# Designing a nanobody against a limonene-1,2-epoxide hydrolase domain protein

Target, a limonene-1,2-epoxide hydrolase domain-containing protein from Novosphingobium sp. PC22D: MKPPDERVALVEAFCEAWSGPDWERIEALLAAEILYLNGPLPPLRGHAAVMNYLQSAGPFDAVRWDILHIARRGDTVLTERVDRMWMDGRTVALPIMGAFRLENGLIAEWRDYFDLASYRAQQTAVD

Starting nanobody, numbered sequentially along its chain: QVQLVESGGGLVQPGGSLRLSCAASGIDFEFSRVGWYRQAPGKQRELVARSKPDGNIIYADSVKGRFTISRDNDKSTVYLQMNSLKPEDTAVYYCNIYYVDAGRGALEESWGQGTQVTVSS

Backbone model:
């Protein structure tokens, strides 16, 4: 049996911290000069800018990020996941491919790739 | 098994100094997120200072310029140097550590038992 992959575990811990979300745990795993690419949106750099952006997305009734597959090459961990968000009685389930570059036991780069049109359609799908 | 042992608390006059220590065992200390919290009677526990593995440090506004967090990875110990102490710094101070539990894939939290700091004339 191989020992647990610490880099994979760090990214698993990050995704688990979104079950809440737990902002203190999310904050704890991000590097000071983190680069965040959120799909086609303009990139954000810096811990404060990223945290302000992430927190502006709430409030949520619930969040759960389901990892379907996870793999590592070097310092980069790749995820296939579904990010689920419950807001105001509506549900968003967003398939995402993510890439996380790790440095010093922290997330230094976080790149998510997803279909923005699908996300926006789910946000407005109300009767 | 993660264990944290604080020391260095006590009674001090206003304007005095204390140095708190927290020795950790059972973790990879170098890559852990370590910090100090405090709780005064009747108040919620609050962050005092936190040190991340990349050298990033956060202080509560109330202690900036007076307190300094540092770590010694060789001794698996985090310190809080407290200068220019005020009566409002009176609290139980807790060492806190966040670590990745690789078996669970989760960021876990561990706390020390606390050490009393009392600032009074």
């Amino acid at each position: 049996m191989k020992p647990p992959d610490e880099r994979v575990a760090l990214v698993e811990a990050f995704c688990e911290a979104w079950s809440g979300p737990d902002w203190e745990r999310i904050e704890a795993l991000l590097a000071a000069e983190i680069l965040y690419l959120n799909g086609p949106l303009p990139p954000l750099r810096g811990h404060a800018a990223v945290m302000n952006y992430l927190q502006s997305a709430g409030p949520f009734d619930a969040v759960r990020w389901d990892i379907l597959h996870i793999a590592r090459r070097g310092d980069t961990v790749l995820t296939e996941r579904v990010d689920r968000m419950w807001m105001d009685g509506r549900t968003v389930a967003l398939p995402i491919m993510g890439a996380f570059r790790l440095e010093n036991g922290l997330i230094a780069e976080w790149r998510d790739y997803f279909d923005l049109a699908s996300y926006r359609a789910q946000q407005t799908a109300v009767d | 098994q993660v264990q944290l042992v604080e020391s260095g608390g006590g009674l001090v006059q206003p304007g005095g100094s204390l140095r708190l220590s927290c020795a950790a065992s059972g973790i990879d200390f170098e890559f852990s997120r370590v910090g100090w919290y405090r709780q005064a009677p009747g108040k919620q526990r609050e962050l005092v200072a936190r040190s991340k593995p990349d050298g990033n440090i956060i202080y509560a506004d109330s202690v900036k310029g007076r307190f300094t967090i540092s770590r010694d990875n060789d001794k698996s110990t985090v310190y809080l140097q407290m200068n220019s102490l005020k009566p409002e710094d009176t609290a139980v101070y807790y060492c806190n550590i966040y670590y990745v539990d690789a078996g669970r894939g989760a960021l876990e939290e561990s706390w020390g038992q606390g050490t009393q700091v009392t600032v009074s004339s």

All structures and changes in binding were computed, not measured.

## Design 1: R50L+E109D

With R50L+E109D, predicted affinity fell far below the baseline, initially the starting nanobody. Binder Arg50 in CDR2 had formed salt bridges with target Glu24 and Glu27, and binder Glu109 in CDR3 with target Arg25. Leucine has no charge and aspartate a shorter reach, so either could have mattered; the variant could not be placed reliably.

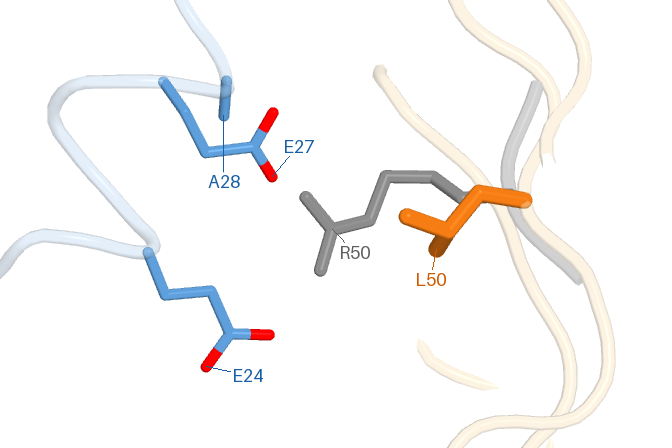
R50L near target Glu24, Glu27 and Ala28, with the old side chain gray, the new one orange and target residues blue. Throughout, dashed lines are the polar contacts of just the one model drawn; the text counts only contacts that most of the models share.

## Design 2: R33Y+L107V

R33Y+L107V was a probable severe impairment. Binder Arg33 in CDR1 had hydrogen-bonded to the backbone of target Ala28 and Gly105, while binder Leu107 in CDR3 lay against target Arg25 and Leu29. Rigid tyrosine or shorter valine may have fitted poorly, but no trustworthy complex emerged.

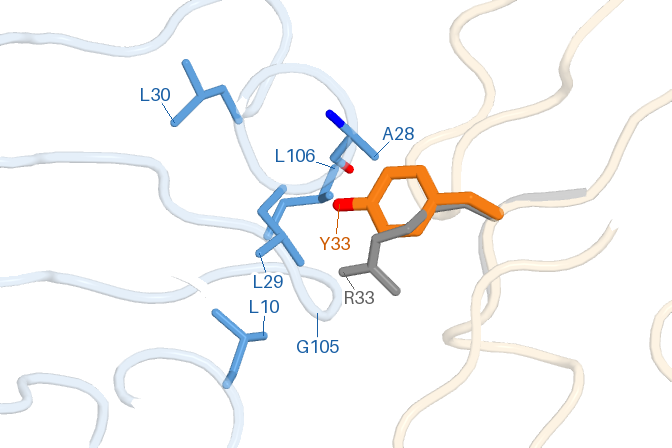
R33Y overlaid on the earlier pose, near target Ala28, Leu29 and Gly105.

## Design 3: F31G+D54E

The F31G+D54E variant was predicted to be a much worse binder than the baseline. Binder Phe31 in CDR1 had rested on target Asn104, and binder Asp54 in CDR2 had hydrogen-bonded to the target's Ala32 backbone. Removing the ring or lengthening the acid could have disturbed these loop contacts, though the binding mode was unresolved.

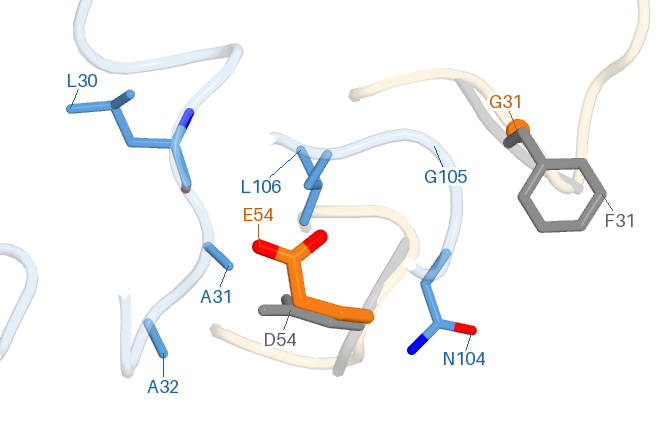
F31G+D54E overlaid on the earlier pose, near target Ala32, Asn104 and Leu106.

## Design 4: A102V+G105P

The computed effect of A102V+G105P on binding was strongly detrimental. In CDR3, binder Val102 extended alanine's contact with target Pro4 to Glu6 and Ala9. Binder Pro105 touched target Glu12 but lost glycine's backbone-to-backbone hydrogen bond with target Ala13. Proline restricts the backbone and lacks an amide hydrogen, making it the likelier cause.

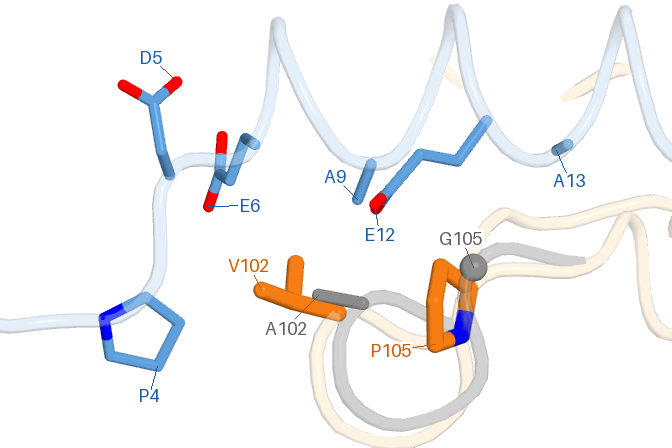
A102V+G105P near target Pro4, Glu6, Ala9, Glu12 and Ala13.

## Design 5: F31S+E108K

With F31S+E108K in place, predicted binding fell sharply. Serine removed the binder ring that had met target Asn104, and lysine put a positive charge where binder Glu108 had grazed target Arg25. Lost packing and repulsion were both plausible, but there was no dependable structure to inspect.

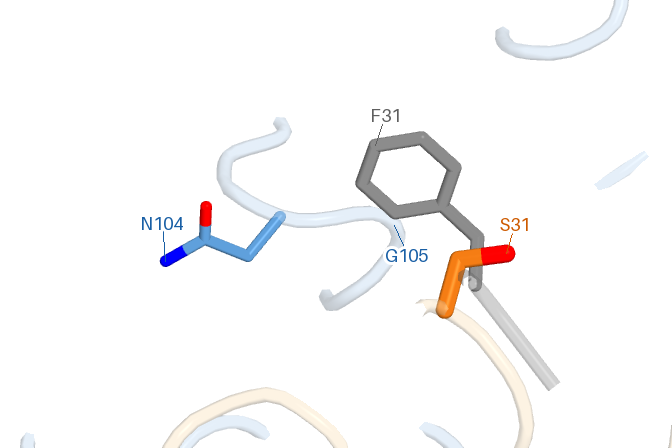
F31S near target Asn104 and Gly105.

## Design 6: F31L+Y98L

F31L+Y98L improved predicted affinity and became the baseline. Binder Leu31 kept the contact with target Asn104. In CDR3, binder Leu98 only brushed target Arg25 and Ala28, giving up tyrosine's close packing and hydrogen bond to target Glu24. Elsewhere, binder Ala102 gained contact with target Glu6, and binder Asp28 no longer sat close to that like charge. These adjustments may have helped, but the contacts did not clearly explain the gain.

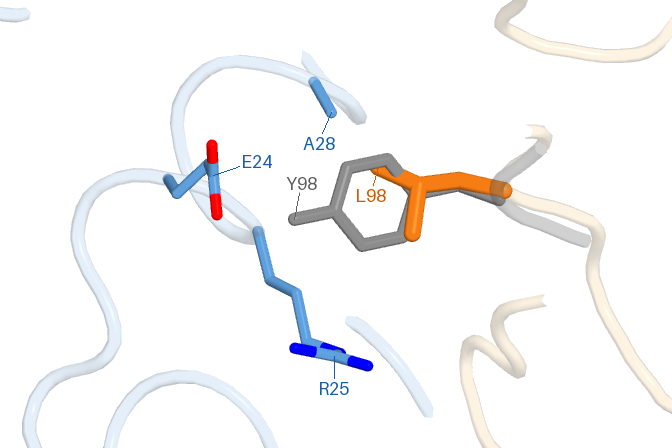
Y98L near target Glu24, Arg25 and Ala28.

## Design 7: R33I+A102V

R33I+A102V was a probable improvement and was carried forward. Binder Ile33 gave up arginine's hydrogen bonds but still packed on target Ala28, a natural partner for a nonpolar side chain. Binder Val102 again covered target Pro4, Glu6 and Ala9, strengthening the suspicion that proline had hurt Design 4.

In CDR2, binder Lys52 traded a hydrogen bond with target His47 for one to the target's Ala28 backbone and gained contact with target Leu106. Binder Arg50 lost its bridge to target Glu24. Neither mutation could be credited alone.

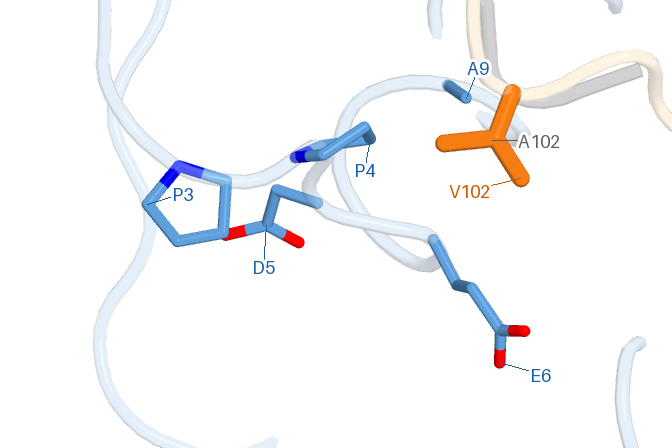
A102V near target Pro4, Glu6 and Ala9.

## Design 8: D54Y+A106P

The D54Y+A106P variant was expected to bind far more weakly than the baseline. Tyrosine replaced the small binder aspartate that met target Ala32 and Leu106. Binder Ala106 had scarcely touched target Ala9 and Ala13, but proline there might have distorted CDR3. The uncertain pose left both explanations open.

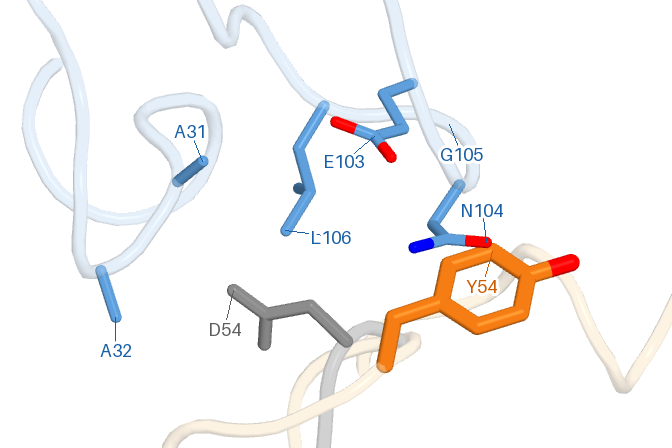
D54Y overlaid on the earlier pose, near target Ala32, Asn104 and Leu106.

## Design 9: L31K+K52F

The modelled effect of L31K+K52F on binding was detrimental. Binder Lys31 exchanged packing on target Asn104 for a salt bridge with Glu6. Binder Phe52 kept contact with target Ala28 but lost lysine's salt bridge to Glu27 and its hydrogen bonds to the backbone of Glu27, Ala28 and Leu30. That network probably outweighed the gains, which included a restored bridge from binder Arg50 to target Glu24.

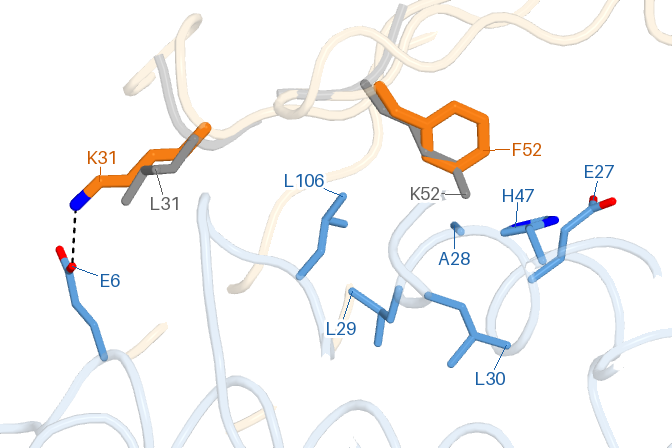
L31K+K52F near target Glu6, Glu27, Ala28 and Leu30.

## Design 10: G105D+A106I

With G105D+A106I in place, computed binding dropped steeply. Binder Asp105 preserved the backbone bond to target Ala13 and packed on Ala9 and Glu12, but brought its negative charge close to that glutamate. Binder Ile106 only skimmed target Ala13 and Glu16. Repulsion may have contributed, as may losing glycine's backbone freedom, a feature shared with Design 4.

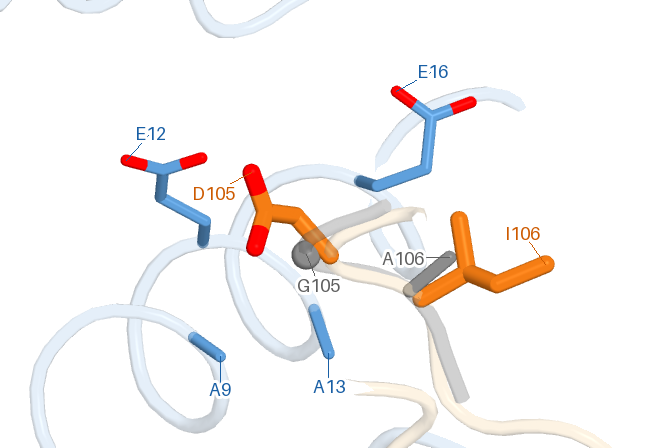
G105D+A106I near target Ala9, Glu12, Ala13 and Glu16.

## Design 11: I33T+K52R

Predicted affinity diminished with I33T+K52R. Binder Thr33, smaller and more polar than isoleucine, made only slight contact with target Ala28. Binder Arg52 kept hydrogen bonds to the backbone of target Ala28 and Leu30 but lost both interactions with Glu27 and the packing on Leu106. Charge alone apparently could not reproduce lysine's fit, although threonine may have shared the blame.

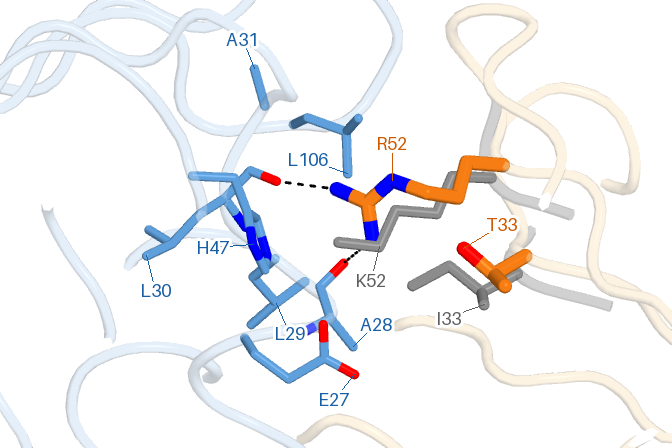
I33T+K52R near target Glu27, Ala28, Leu30 and Leu106.

## Design 12: N56W+L107F

N56W+L107F was a probable major setback. Binder Trp56 in CDR2 touched target Ala32, as asparagine had, and binder Phe107 added target Ala13 to leucine's contacts with Arg25 and Leu29. However, the nanobody shifted, separating its Leu31 from target Asn104 and breaking its Lys52 bond to the target's Ala28 backbone. The added bulk may have displaced it.

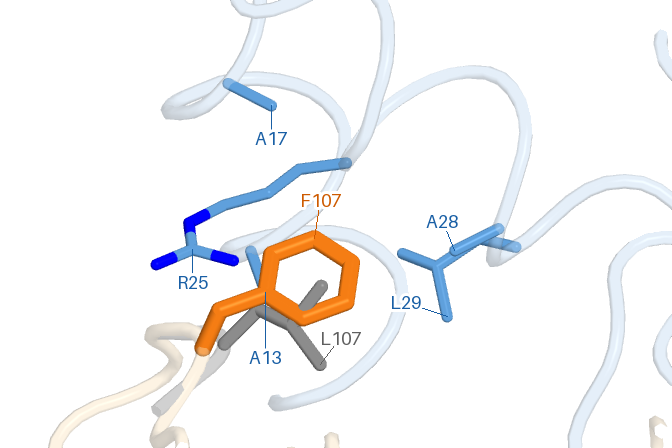
L107F near target Ala13, Arg25 and Leu29.

## Design 13: K52L+D54W

The K52L+D54W variant was modelled as a much poorer binder than the baseline, with no credible placement on the target. Leucine could not supply binder Lys52's charge or hydrogen bonds, and tryptophan was far larger than binder Asp54. Together they probably dismantled CDR2's polar hold on the target between Glu27 and Ala32.

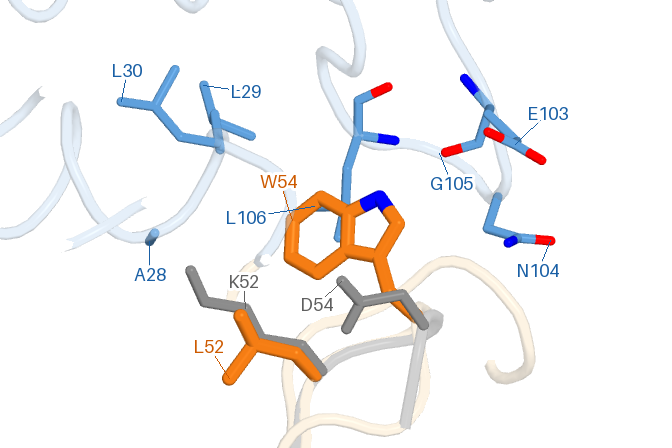
K52L+D54W overlaid on the earlier pose, near target Ala28, Leu30 and Leu106.

## Design 14: R50K+A106P

The predicted effect of R50K+A106P on binding was severely unfavorable, and the complex was again uncertain. Lysine kept the charge with which binder Arg50 had engaged target Glu27, though with less reach. Binder Pro106 had also appeared in Design 8, which cast suspicion on it without clearing lysine.

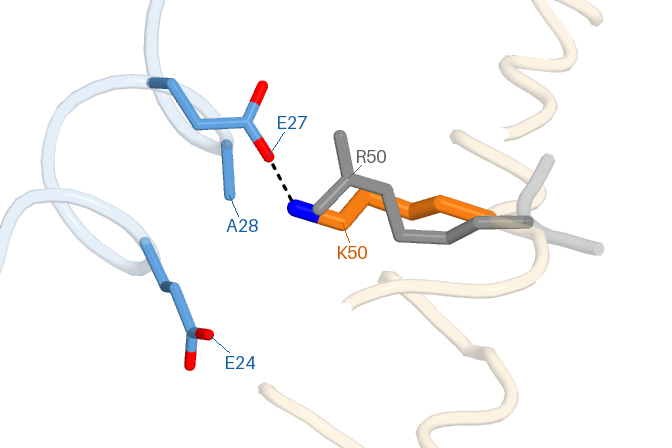
R50K near target Glu24, Glu27 and Ala28.

## Design 15: D28N+E109K

With D28N+E109K in place, predicted binding rose, and both mutations were kept. In CDR1, the baseline's Asp28 was again close to target Glu6; neutral Asn28 removed that like-charge pairing and made only faint contact. Binder Lys109 swapped glutamate's salt bridge with target Arg25 for one with Glu24, while remaining near the positive arginine. Either the relieved repulsion or the new bridge could have explained the gain.

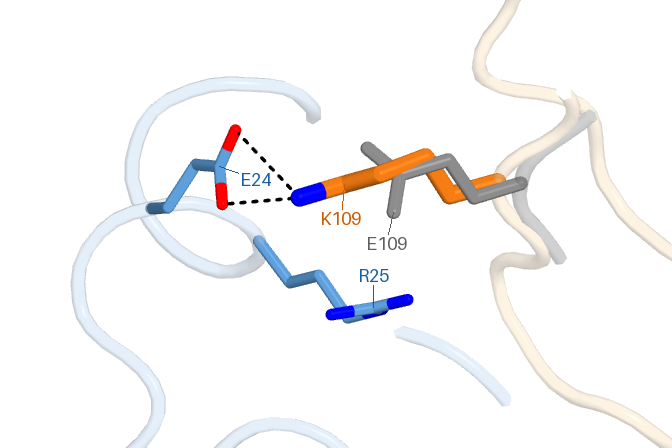
E109K near target Glu24 and Arg25.

## What the target wants from a binder

Design 15 was the best overall, carrying D28N+F31L+R33I+Y98L+A102V+E109K. It was predicted to bind far better than the starting nanobody, with a confidently modelled interface.

Final sequence: QVQLVESGGGLVQPGGSLRLSCAASGINFELSIVGWYRQAPGKQRELVARSKPDGNIIYADSVKGRFTISRDNDKSTVYLQMNSLKPEDTAVYYCNILYVDVGRGALEKSWGQGTQVTVSS

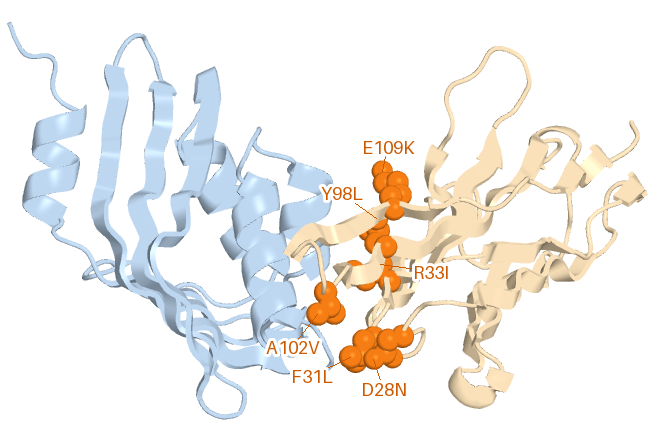
The final complex, with the target pale blue, the binder pale orange and side chains that differ from the start as orange spheres.

The predictions favored a polar anchor in CDR2: binder Arg50 and Lys52 against target Glu27, with Lys52 and Asp54 also bonding to the target's backbone. Around it they favored moderate nonpolar side chains, with binder Ile33 on target Ala28, Pro53 on Leu106, Val100 on Ala9 and Leu10, Val102 on Pro4, Glu6 and Ala9, and Leu107 on Arg25 and Leu29. Binder Gly105 supplied a backbone bond to target Ala13. The best design also had leucines at binder positions 31 and 98, a neutral residue near target Glu6 and a positive one near target Glu24.

The predictions argued against replacing binder Lys52 or Asp54, putting proline at binder positions 105 or 106, placing an acid beside target Glu12, and adding large aromatics at binder positions 56 and 107. Because every design changed two residues, these preferences remain inferences from pairs.